A tryptophan, set on a strand among aliphatic side chains and near an arginine, is the landmark of this site on complement component C8 gamma chain. We follow a ranked series of variants of an 80-residue minibinder against it. All structures and changes in binding described here are computed predictions, not experimental observations.

Target: MLQGPERHFAGTWLLVAVGSACRFLQEQGHRAEATTLHIAPQGAAMAASTFRKLDGICWQVRQLYGITGVPGRFLLQAPRARGPVHVVVAETDYQSFAILYLEQARRLSVKLYTRTLPVSDSALNAFEERVRGANLTEDQIFFFPKYGFCETADQFHILNEMPK

Starting binder: MSEEDEKRKKELLERFSALFELYKKAEEEDDEKEIHKLMVQFIDVIEAIMRLNPKILTKELSDEMKEIVKDFIMIPFRPN

The tryptophan is target Trp59, met by the binder's third and fourth helices, while the second helix lies along target Phe24 and Arg31. Each candidate is built from and compared with the reference, the best design so far, initially the starting binder.

Tyr23→Phe, in the first helix, leaves predicted affinity about level. Tyrosine rests against target Arg80 and hydrogen-bonds to it, whereas phenylalanine, lacking the hydroxyl, only grazes it. That bond appears dispensable, but the replacement is not kept.

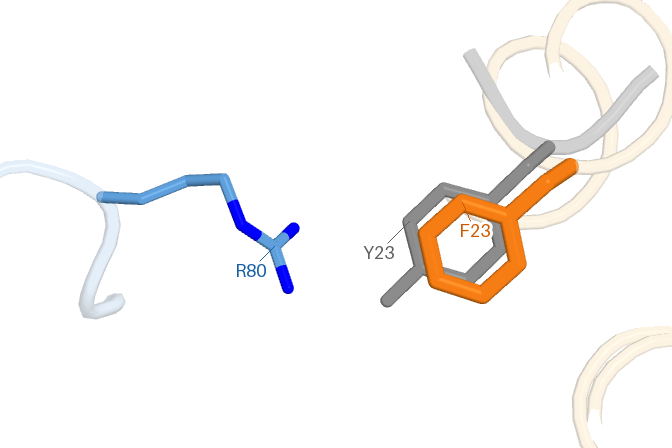
Tyr23→Phe beside target Arg80, with the old side chain gray, the new one orange and target residues blue. These views use one predicted model apiece and draw its polar contacts as dashes; some don't hold up in repeat predictions, and the text doesn't count them.

Ile73→Lys with Asn80→Ser is predicted to weaken binding greatly. In the reference, fourth-helix Ile73 covers target Trp59 and Val61 and hydrogen-bonds through its backbone to target Arg52, while terminal Asn80 touches target Cys22 and Arg107. The candidate cannot be placed reliably. A charge on a hydrophobic patch is a plausible cause, though neither replacement is tested alone.

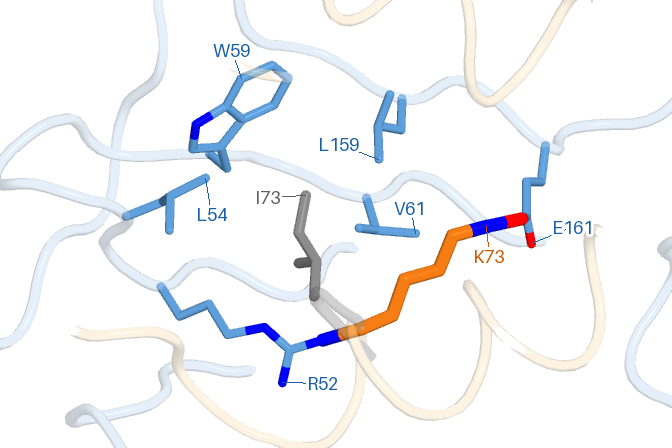
Ile73→Lys among target Arg52, Trp59 and Val61.

Lys70→Ala with Met74→Tyr, both in the fourth helix, makes little difference in silico. Alanine gives up lysine's hydrogen bond to the backbone of target Asn160 but stays against Leu159. Tyrosine preserves methionine's contact with target Thr50 and Val61 and adds a hydrogen bond to Thr50. Gains and losses may cancel, and the reference stands.

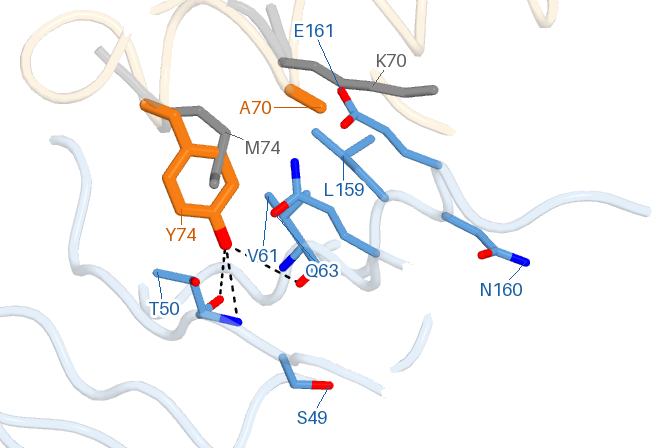
Lys70→Ala and Met74→Tyr with target Thr50, Val61, Leu159 and Asn160.

The candidate carrying Ile43→Asp and Phe72→Ile underperforms in silico, and its placement is uncertain. Second-helix Ile43 normally lies against target Phe24, Gln28 and Arg31, while binder Phe72 only brushes target Arg52. Aspartate might pair with an arginine, but probably makes a poor neighbour for an aromatic ring. Removing the binder's phenylalanine may also contribute.

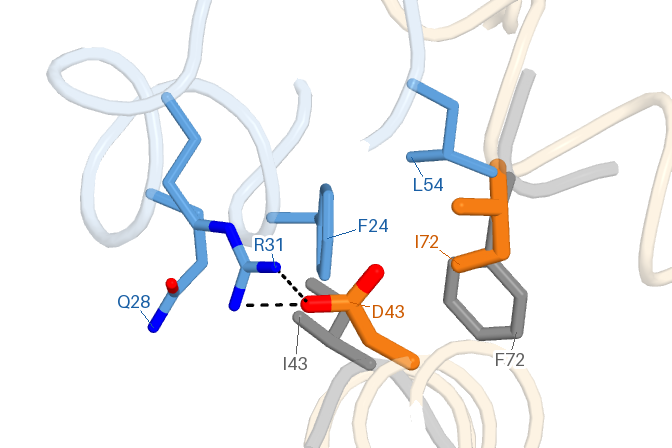
Ile43→Asp and Phe72→Ile with target Phe24, Gln28, Arg31 and Leu54.

With Asp30→Glu, in the loop after the first helix, the modelled interface holds steady. The longer side chain loses aspartate's salt bridge to target Arg82, but binder Glu32 picks up that arginine, perhaps compensating. Asp30 stays.

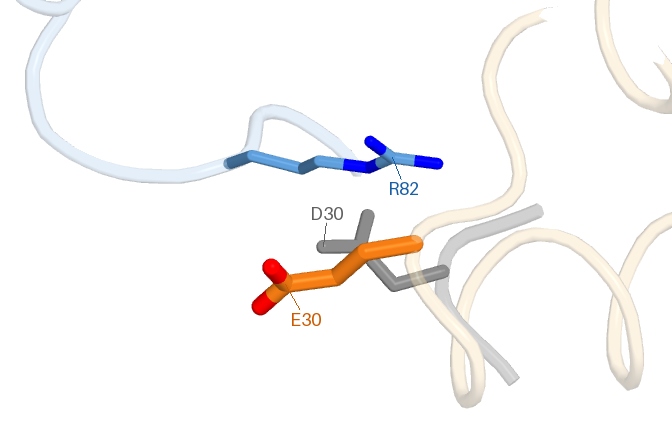
Asp30→Glu near target Arg82.

Met74→Gln has no appreciable effect on predicted binding and is not adopted. Packing against target Thr50 and Val61 gives way to a hydrogen bond with target Gln63. The position seems to accept either polar or nonpolar chemistry, in keeping with its mixed surroundings.

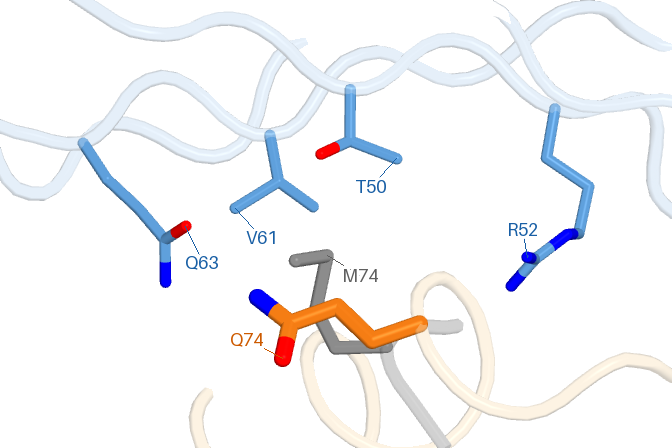
Met74→Gln among target Thr50, Val61 and Gln63.

With Arg51→Ala and Val69→Ala, predicted affinity falls sharply, and no dependable complex emerges. Fourth-helix Val69 rests on target Leu159, which alanine may be too short to reach. Second-helix Arg51 has no persistent target partner, so the contacts cannot explain any share it has in the loss.

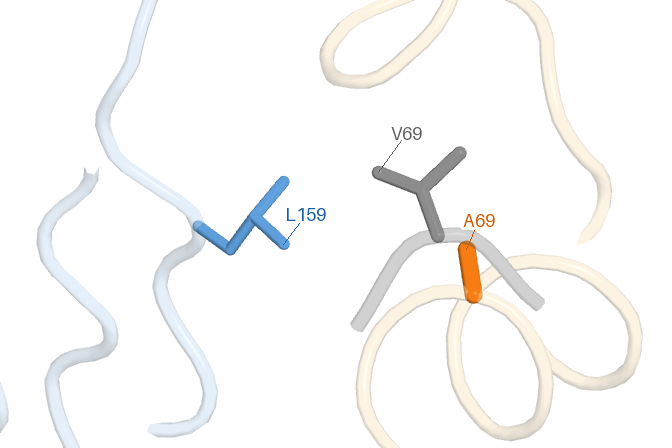
Val69→Ala beside target Leu159.

Pro76→Arg, in the binder's C-terminal loop, is predicted to strengthen binding greatly. Proline sits against target Arg52 and Phe144, with a backbone hydrogen bond to target Lys111. Arginine instead forms a salt bridge with target Glu161, while binder Ile75 takes up target Ala32 and Arg52, and binder Lys66 reaches target Leu159. The gain may reflect both the charge pair and a loop free to resettle without proline's rigid ring. This candidate becomes the reference.

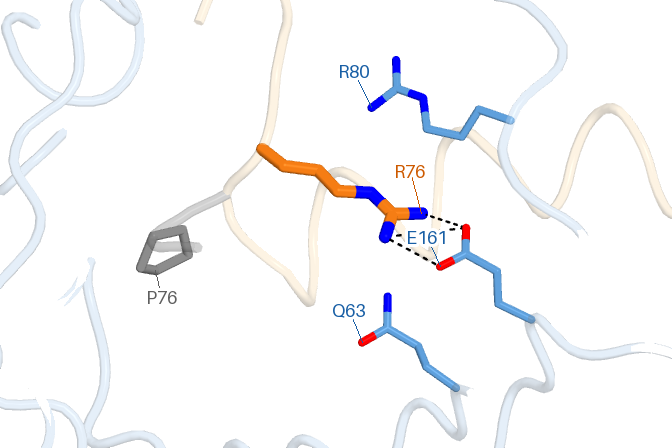
Pro76→Arg with target Gln63, Arg80 and Glu161, the old binder laid onto the new pose.

Under Tyr23→Val and Asp30→Ala, the modelled interface deteriorates badly, leaving no trustworthy arrangement. In the reference, Tyr23 hardly reaches target Arg80, and Asp30 pairs with target Arg82. Losing that particular bridge is tolerated with glutamate, so these contacts explain little. An effect on the binder's own fold is possible.

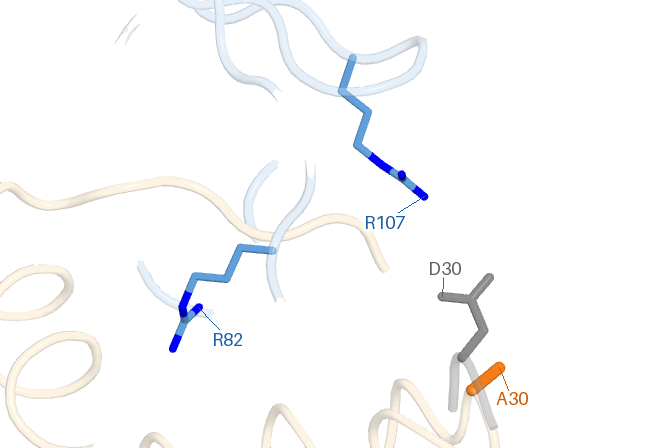
Asp30→Ala near target Arg82 and Arg107.

Val69→Lys with Phe77→Tyr underperforms severely in silico and has no well-defined position on the target. Lysine puts a charge where valine meets target Leu159, and tyrosine adds a hydroxyl to a ring in the terminal loop that now lies against target Phe24. Either could upset a nonpolar contact.

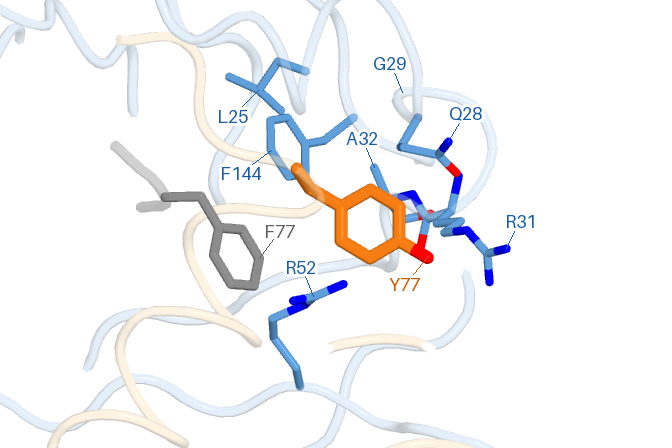
Phe77→Tyr laid onto the reference pose, near target Leu25, Gln28, Arg52 and Phe144.

Glu27→Pro with Glu47→Thr leaves predicted affinity essentially where it is. Binder Glu27 only skims target Arg82, while Glu47 forms a salt bridge with target Arg31, and neither new residue holds a target contact. Binder Glu28 now pairs with Arg82 in place of Asp30, and binder Met39 regains target Phe24. These charge pairs look negotiable, and the reference is unchanged.

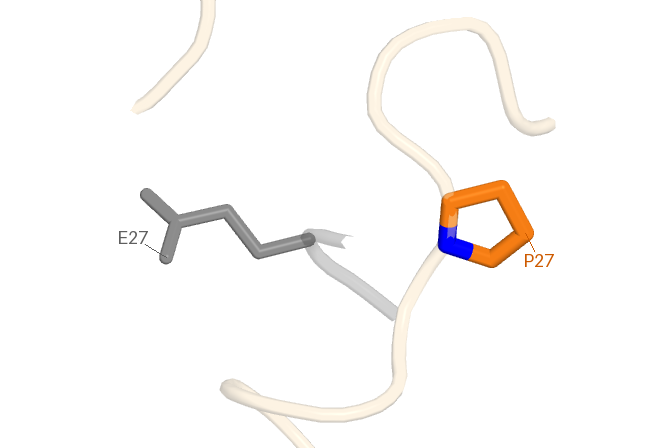
Glu27→Pro, the old binder laid onto the new pose, with no target residue close enough to draw.

His36→Arg with Ile73→Leu brings a steep fall in predicted affinity, and the new contacts cannot be read with confidence. Second-helix His36 touches target Arg23 and hydrogen-bonds to target Glu27, so an arginine there may be repelled by Arg23. Leucine is as hydrophobic as isoleucine, but its different branching may fit target Trp59 and Val61 less well.

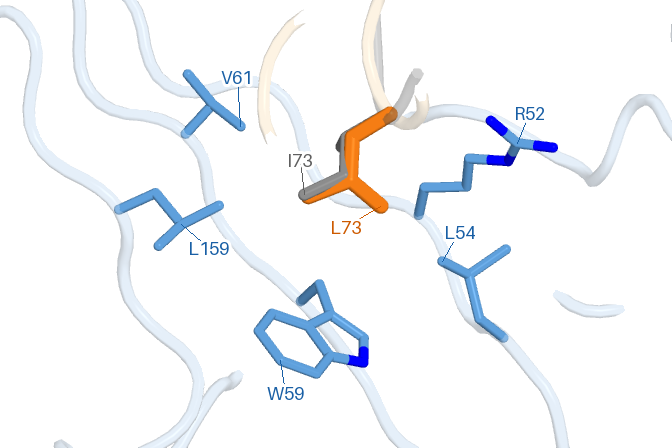
Ile73→Leu among target Arg52, Trp59 and Val61.

With Met50→Ile and Met74→Leu, the modelled interface improves. In the second helix, Ile50 keeps methionine's contact with target Leu54 and adds Asp55 and Trp59. Leu74 retains target Thr50 and Val61, adds Gln63, and hydrogen-bonds through its backbone to target Lys111. Binder Asp44 also gains a salt bridge to target Arg31. Branched side chains may fit more snugly here than flexible methionines, but the credit belongs to the pair, and both enter the reference.

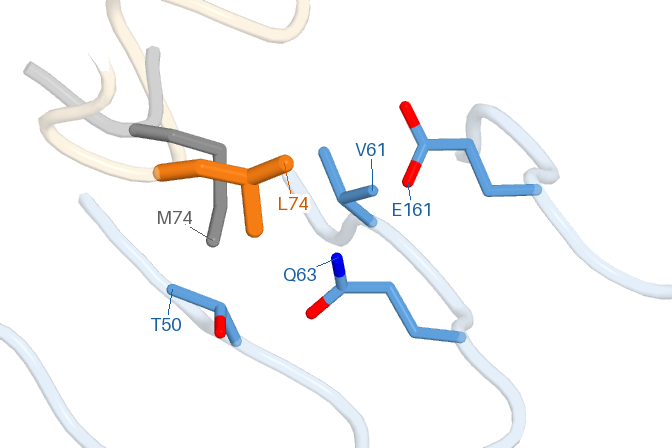
Met74→Leu among target Thr50, Val61 and Gln63.

Met39→Ile with Ile73→Gln is expected to weaken binding considerably and yields no settled geometry. Glutamine brings a polar amide to the patch formed by target Trp59 and Val61, while isoleucine may not reproduce the way second-helix Met39 meets target Phe24. The two effects cannot be separated.

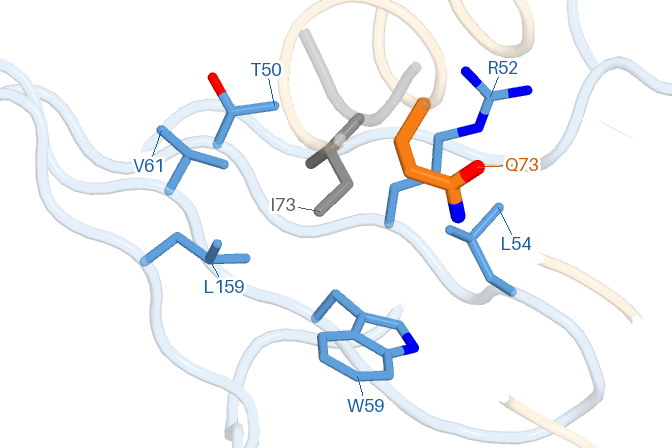
Ile73→Gln laid onto the reference pose, among target Arg52, Trp59 and Val61.

Glu67→Ile with Val69→Trp underperforms by a wide margin in silico, with no credible bound structure. Fourth-helix Glu67 lies against target Pro79 and Arg80, close to the like charge of target Glu161. Removing that repulsion might help, but any benefit is outweighed, perhaps because tryptophan is too bulky for valine's place against target Leu159.

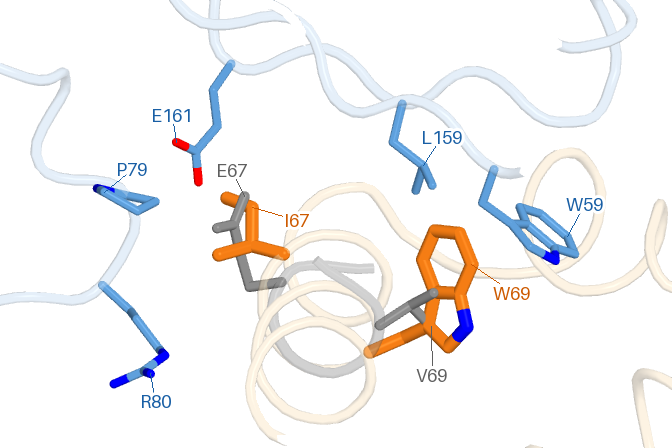
Glu67→Ile and Val69→Trp laid onto the reference pose, with target Pro79, Arg80, Leu159 and Glu161.

The best design overall carries Met50→Ile, Met74→Leu and Pro76→Arg. It far outperforms the start in silico, and its interface is modelled with confidence.

Final binder: MSEEDEKRKKELLERFSALFELYKKAEEEDDEKEIHKLMVQFIDVIEAIIRLNPKILTKELSDEMKEIVKDFILIRFRPN

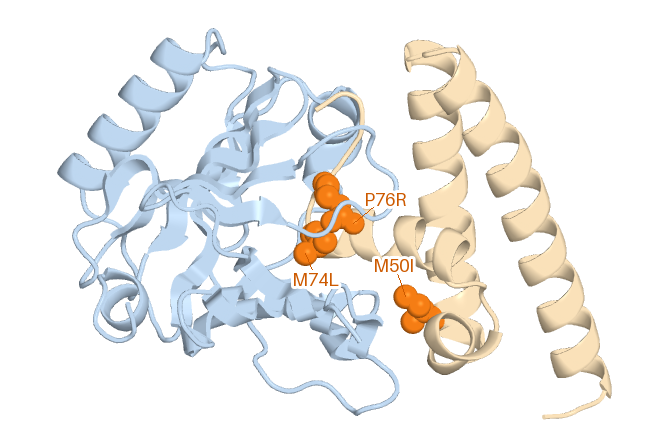
The whole final complex, with the target pale blue, the binder pale orange and side chains that differ from the start as orange spheres.

For this target, the predictions favor a closely fitted hydrophobic centre. Binder Ile50 and Ile73 meet target Trp59, binder Leu74 covers target Thr50 and Val61, and binder Val69 meets target Leu159. Nonpolar side chains at binder positions 39, 40, 43, 72 and 77 gather around target Phe24. Arginine at binder position 76, paired with target Glu161, gives the one large gain traceable to a single replacement. Binder position 74 tolerates polar side chains, and the salt bridges from positions 30 and 47 appear individually expendable.

The predictions argue against shrinking, enlarging or charging binder Val69, making Ile73 polar or changing its branching, and putting an acid in place of Ile43. Each warning rests on paired replacements and so remains an inference, strongest at positions 69 and 73, where every candidate that departs from the β-branched hydrophobic residue is predicted to bind far more weakly.